Substitutions in a minibinder against a TetR family regulator

The target was a bacterial transcriptional regulator of the TetR family. Its binding site combined loops offering exposed backbone with hydrophobic and charged side chains on and around the neighboring helices.

The target sequence was: MDREHAVFLLKCHAFVHEDLEHPKMQRGFLGMLRPYNGELVEENFHELMQIIEVLADDLGQPALDREIIACFWSICQLATAWAVYPEGMLRRNGLLTADQEETIEEWIDMISYAVMVLLEGEGQLDEALWGYREYLKRA

The 90-residue minibinder started as: NLKKEALKLYARSDDPELMDKLNIYSVILVGNFDVDLDEVLDDLYGLRSKIQDVIDSIDEDDEVEKIAYKYMRGNASDLIEQAKEKIKKQ

In silico complex, binder last:
């Protein structure tokens, strides 16, 4: 995955790419939650973690791409608002199983943590991905 | 970019009459619930009609809002086709 493709996929997962009909827009990380059909697509989470790894150098630079930051922020903020907060449409309608509630919270936490660590400075990829690597060992 | 702004509006929509129902029916149609699929289909037609009424009430110049609701209408249409297919296999 090169940088340009990673940015394209990130926009799809963040539900901001202009091609509304693209499968990654409709069933990407945010798209799979709105509307929610009972399935959390784990490949979306793994793809986002791969995108973070590809963009790690970008996130470590003093000069940041505002759009990349906005995409990651949007993913975490909206997924939390829809699927984690008690007033969110997935929670208030009881659409998530207990396992799905735990899963989506873990995914959001790992994405948010990885991006936060990378924004703190260069050369911290091992720390940024530590939680994700532990997650992969439990599978 | 009108599509980008429309997606922001769609993502921030908190209409329990529209988005909550789309999510509920999306789960129902994928699952194996004991439901009256003819009633679900009727409700979905009603839901799409309600979304169309909102579109018709939007000012001609407010293209961002129109695009957002047309996207929501497309979701309702997709669910209608899923319900029809599930009824056909019954």
């Amino acid at each position: 995955m090169d940088r340009e493709h990673a940015v394209f996929l990130l926009k799809c997962h963040a539900f901001v790419h202009e091609d509304l009909e693209h499968p990654k827009m409709q069933r990407g990380f945010l798209g799979m939650l709105r509307p929610y059909n009972g399935e959390l697509v784990e490949e979306n989470f793994h793809e986002l973690m791969q995108i973070i790894e590809v963009l790690a150098d970008d996130l470590g630079q003093p000069a940041l791409d505002r759009e990349i930051i906005a995409c990651f922020w949007s993913i975490c903020q909206l997924a939390t608002a829809w699927a984690v907060y008690p007033e969110g449409m997935l929670r208030r309608n009881g659409l998530l199983t207990a396992d799905q509630e735990e899963t989506i919270e873990e995914w959001i936490d790992m994405i948010s943590y990885a991006v936060m660590v990378l924004l703190e400075g260069e050369g911290q990829l091992d720390e940024a991905l530590w939680g994700y690597r532990e997650y992969l060992k439990r599978a | 970019n009108l599509k980008k702004e429309a997606l922001k509006l769609y993502a921030r929509s908190d209409d329990p009459e529209l988005m909550d129902k789309l999510n509920i029916y999306s789960v129902i149609l994928v699952g194996n619930f004991d439901v009256d699929l003819d009633e679900v289909l009727d409700d979905l037609y009603g839901l799409r009609s309600k979304i169309q009424d909102v579109i018709d009430s939007i000012d001609e110049d407010d293209e961002v809002e129109k695009i957002a609701y047309k996207y929501m209408r497309g979701n309702a249409s997709d669910l209608i086709e899923q319900a029809k297919e599930k009824i056909k296999k019954q």

Every structure and every verdict on binding here came from prediction, and none from measurement.

At the start, the binder's first helix lay against target F15, V16, L20 and W82. Its second helix followed the target loop from R34 to N37 and reached M89, R92, N93 and L95. Each mutant was compared with the template, meaning the best design up to that point.

The first mutant, N23F in the binder's second helix, was computed to be unfavorable. The asparagine had nestled among target P35, Y36 and L95 and hydrogen-bonded to the Y36 backbone. The mutant could not be placed reliably, but a phenyl ring cannot make that bond and was probably too large.

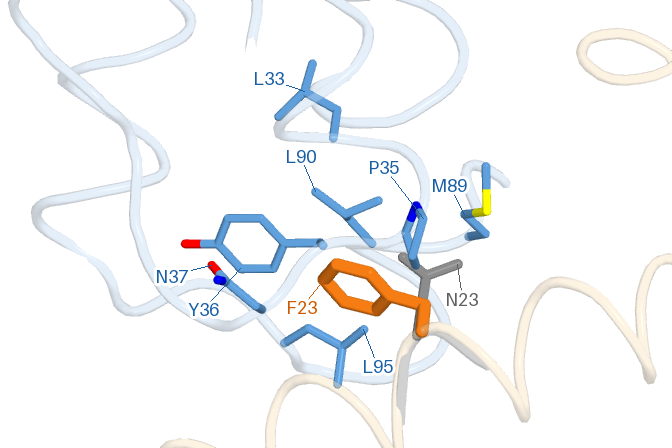
N23F is overlaid on the earlier design's pose near target P35, Y36 and L95, with the old side chain gray, the new one orange and target residues blue. Each close-up shows one of several predicted models, with close polar atoms joined by dashes; the text follows the consensus of the predictions, so the two can differ.

D20Y, a turn earlier in that helix, was also computed to be unfavorable. The aspartate had formed a salt bridge with target R92 and a hydrogen bond with N93. The tyrosine's placement was uncertain, though losing the charge opposite the arginine was a plausible cost.

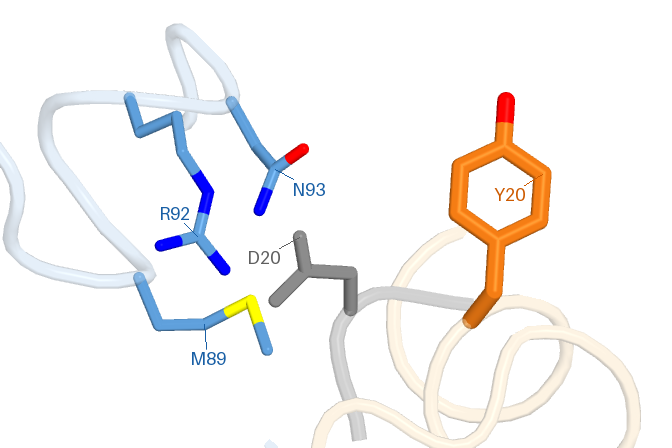
D20Y is shown with target M89, R92 and N93.

Further along the helix, S26F was computed to be unfavorable. The serine had hydrogen-bonded to the backbone of target Y36 and touched N37. No dependable arrangement emerged for the mutant; presumably a ring could not replace a small hydroxyl so close to the loop.

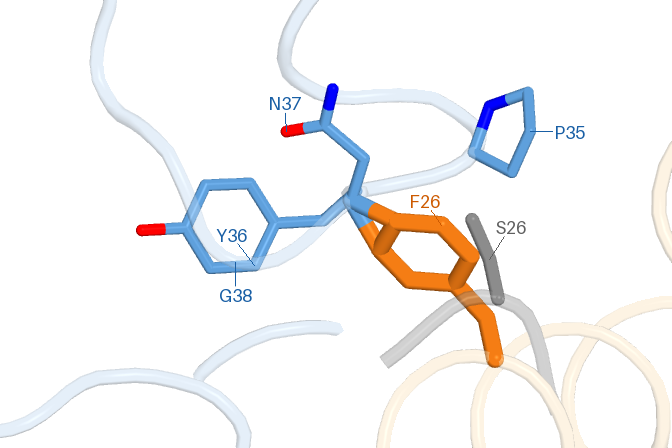
S26F appears beside the target loop from P35 to G38.

S13I, in the loop after the binder's first helix, was computed to be strongly favorable. Serine and isoleucine both hydrogen-bonded to target R34 through their own backbone, so that contact did not explain the gain. The branched side chain may have steadied the binder's loop. This mutant became the template.

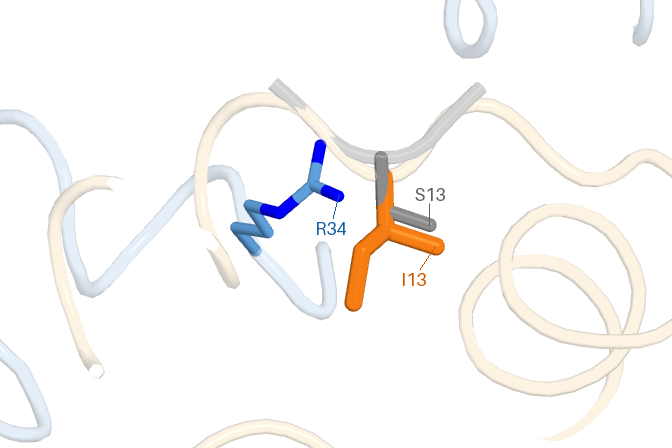
S13I is shown next to target R34.

For V27L, in the second helix, the computed effect was strongly unfavorable. Valine had rested against target Y36, N37 and L95, whereas leucine kept only L95. The first helix also lost contacts with target L20 and M25 and a hydrogen bond to the R34 backbone, suggesting that the longer side chain shifted the binder.

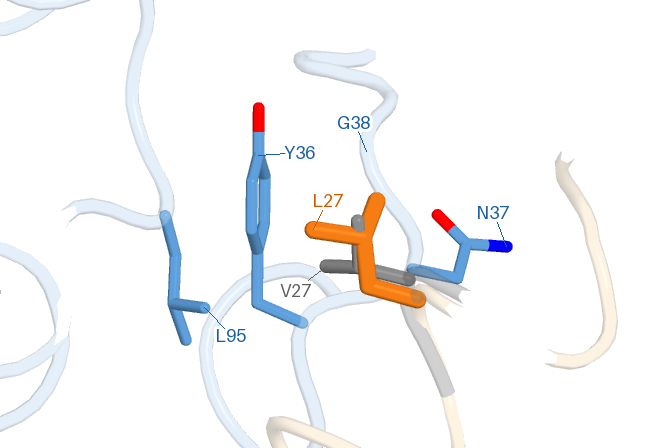
V27L is shown among target Y36, N37 and L95.

S26I was computed to be strongly unfavorable. Isoleucine has no hydroxyl to continue the serine's bond to the target Y36 backbone, and it adds bulk. Either could have mattered, but the modelled complex was too uncertain to say.

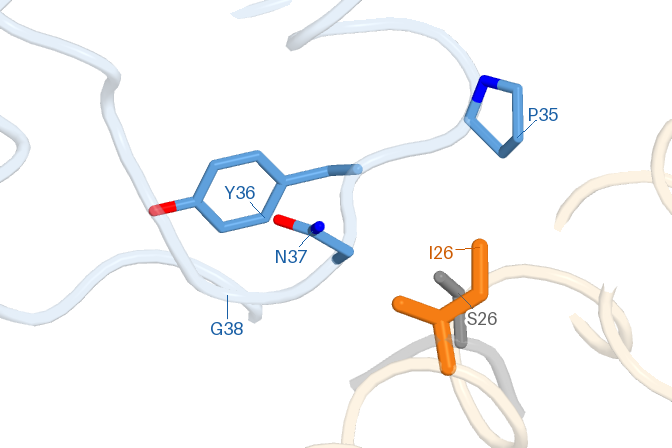
S26I appears with target P35, Y36 and N37.

A11R, in the first helix, was computed to be about neutral. Alanine had touched target W82 and made a backbone hydrogen bond to R34. Arginine kept W82, reached F15 and L78, and hydrogen-bonded to target S74 and the A14 backbone. These gains may have been offset, since binder positions 10 and 11 lost bonds to R34, and K3 and K4 lost packing. The template kept its alanine.

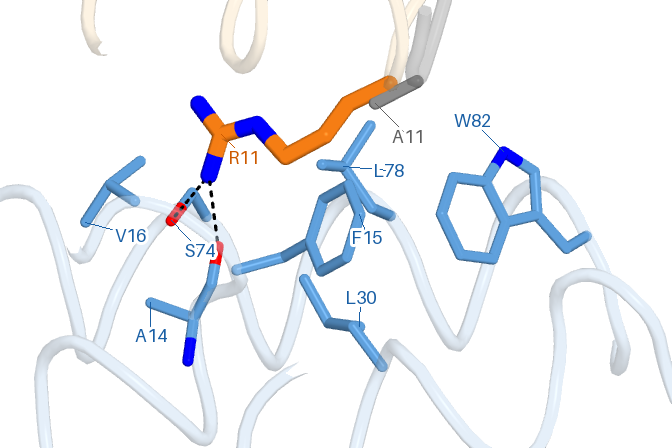
A11R is shown with target A14, F15, S74, L78 and W82.

The substitution D20P was computed to be strongly unfavorable. Proline touched target M89 but gave up the salt bridge to R92 and the hydrogen bond to N93, while binder I24 and V27 parted from target N93 and L95, respectively. As with tyrosine, the missing carboxylate was a likely cause, and proline may also have distorted the helix.

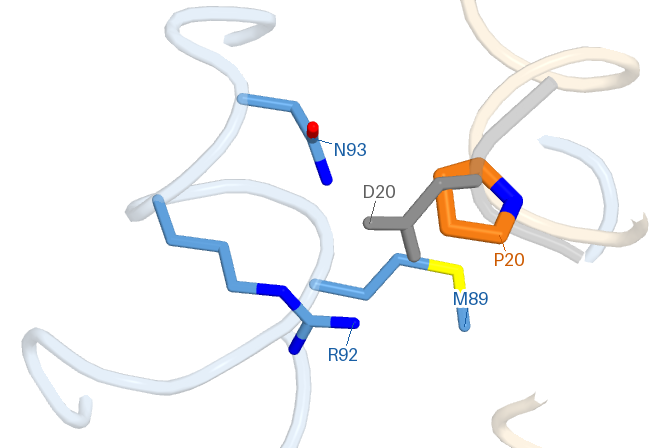
D20P appears near target M89, R92 and N93.

V30N, in the second helix, was computed to be favorable. Valine had simply leaned on target N37; asparagine kept that contact and hydrogen-bonded to its backbone, although binder A11 lost its bond to target R34. A polar side chain seemed to suit this spot better. The template now carried both S13I and V30N.

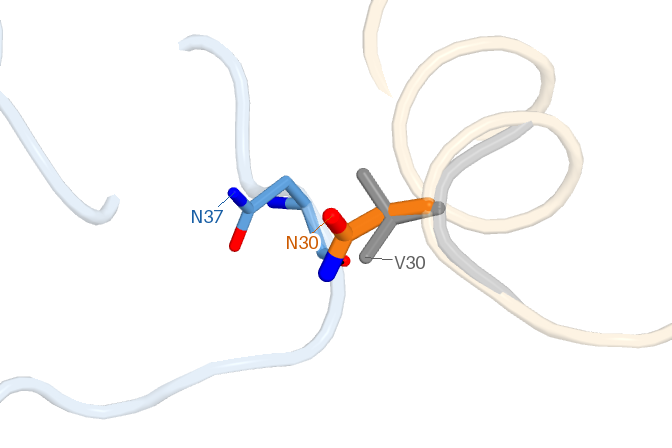
V30N is shown beside target N37.

Back in the first helix, A11W was computed to be unfavorable. Where alanine had touched only target W82, tryptophan added F15, V16 and L78. However, binder N1 and K3 let go of target E18, and K4 of target V16. The rigid ring may have levered the start of the helix away, at a cost the added packing did not repay.

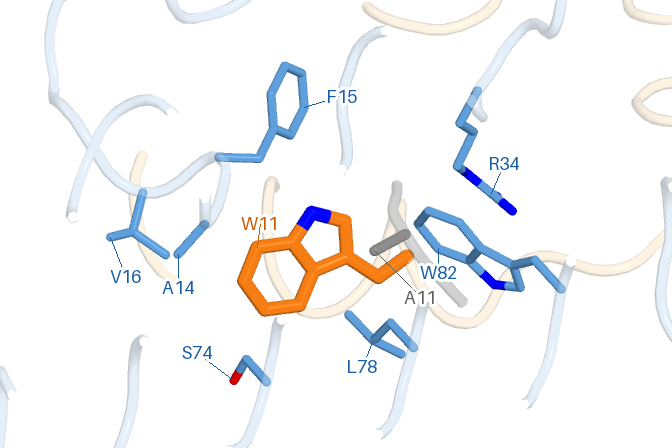
A11W is shown among target F15, V16, L78 and W82.

The computed effect of V27F was unfavorable. Phenylalanine kept target L95, touched G38 and made a backbone-to-backbone hydrogen bond with Y36, but lost the valine's packing against Y36 and N37. Binder N23 also traded target L95 for M89. Like leucine, the ring apparently fitted this loop less well than valine.

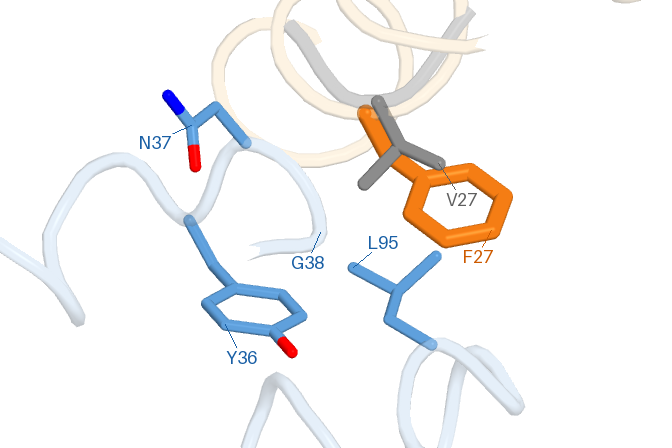
V27F appears with target Y36, G38 and L95.

V27A, at the same position, was computed to be strongly unfavorable. Alanine scarcely reached target Y36, N37 and L95, and new contacts from binder A11 and N23 did not compensate. With both larger and smaller residues faring worse, valine appeared to match the space available.

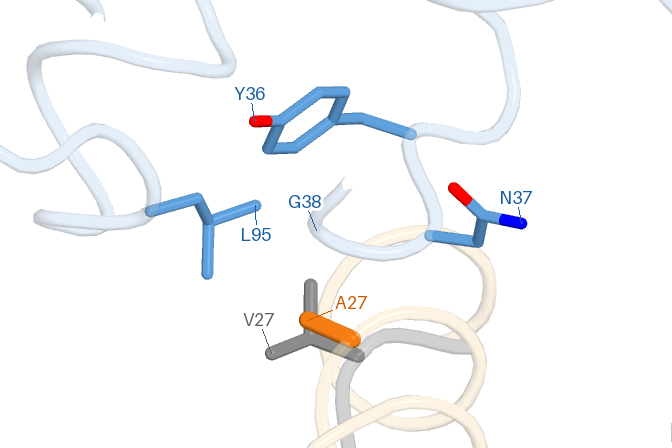
V27A is shown with target Y36, N37 and L95.

In the fourth helix, N75Q was computed to make little difference. Glutamine preserved the asparagine's contact with target P35 and added a hydrogen bond to Q26. Binder Y71 also bonded to Q26 but left target F15. Such polar bonds compete with water and may have gained little, so the template was unchanged.

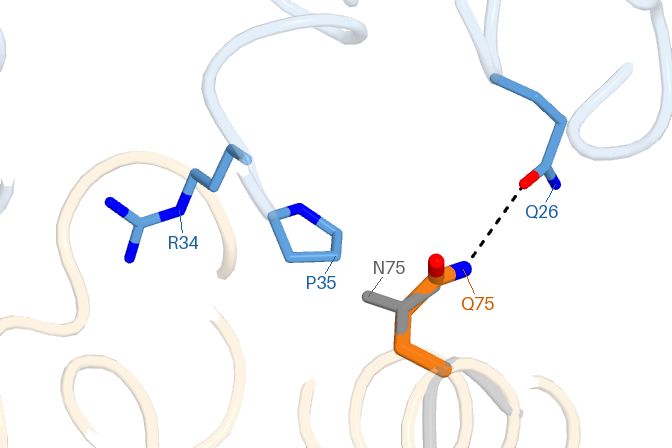
N75Q appears near target Q26, R34 and P35.

S26Y was computed to be strongly unfavorable. Tyrosine lay against target P35 and N37 without the serine's bond to the Y36 backbone, and the binder's N-terminal end lost contacts with target E18 and V16. A hydroxyl on the far side of a ring seemed no replacement for one close to the helix.

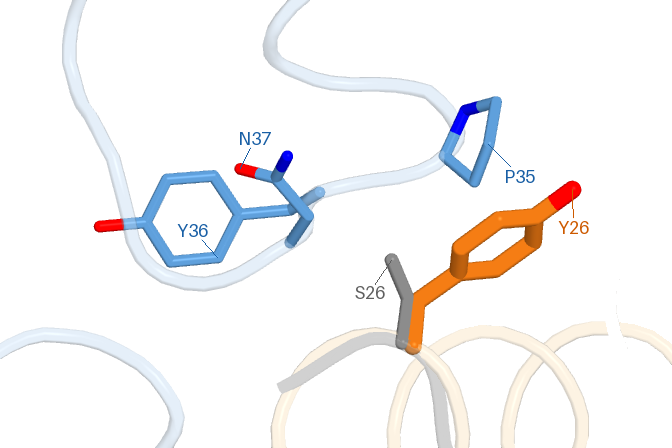
S26Y is shown beside target P35, Y36 and N37.

L7M, in the first helix, was computed to be favorable. Methionine met the same target residues as leucine: F15, L20 and M25. Elsewhere, binder N23 gained target M89 and binder S26 gained P35, while Y71 lost target F15. The contacts gave no clear reason, though the flexible chain may have settled better into this hydrophobic patch. L7M joined the template.

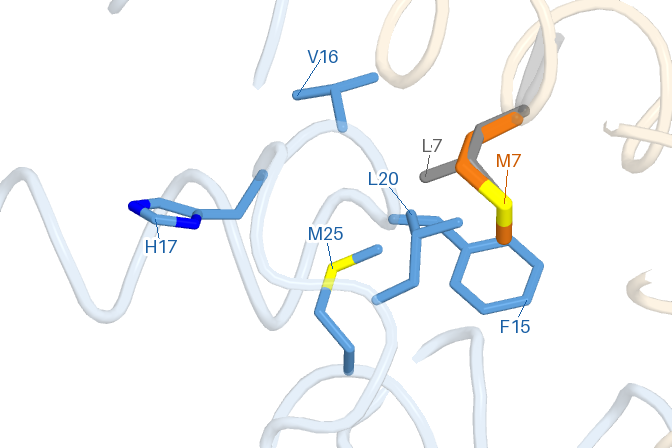
L7M is shown among target F15, L20 and M25.

N30E was computed to be roughly neutral, and asparagine stayed. Glutamate still touched target N37 but lacked the hydrogen bond to its backbone. This suggested that polarity at position 30 mattered more than that particular bond.

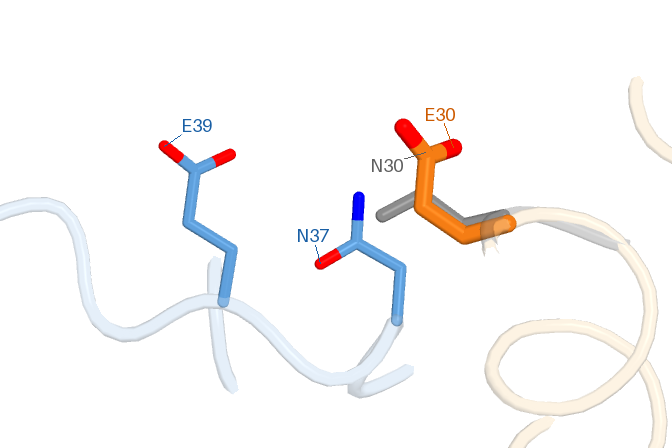
N30E appears with target N37 and E39.

The best design of the series carried L7M, S13I and V30N. Together they were computed to be strongly favorable relative to the start, and the interface was predicted with confidence.

Its sequence was: NLKKEAMKLYARIDDPELMDKLNIYSVILNGNFDVDLDEVLDDLYGLRSKIQDVIDSIDEDDEVEKIAYKYMRGNASDLIEQAKEKIKKQ

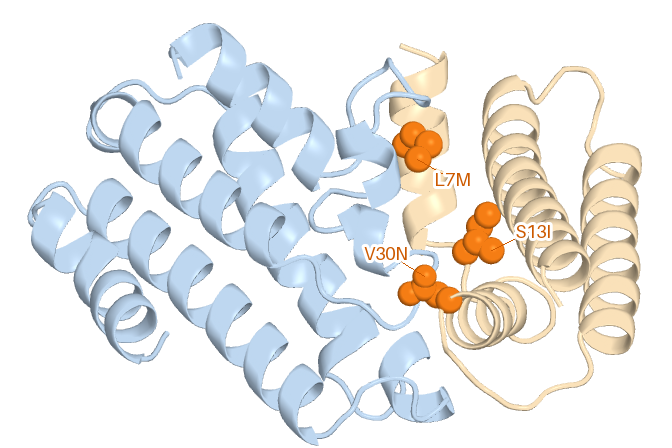
The whole final complex is shown with the target pale blue, the binder pale orange and the side chains that differ from the start as orange spheres.

Overall, the predictions favored a binder whose second helix fitted closely along target P35 to N37. That meant compact polar residues, N23 and S26, bonding to the target Y36 backbone, valine at 27 against Y36, N37 and L95, and a polar residue at 30. They also favored an acidic D20 facing target R92 and N93, methionine at 7 on the hydrophobic patch around target F15, and isoleucine at loop position 13. Position 11 accepted alanine or arginine, and position 75 either amide. The things to avoid, by these predictions, were bulky replacements at 23 and 26, a change of size at 27, loss of the charge at 20, and tryptophan at 11.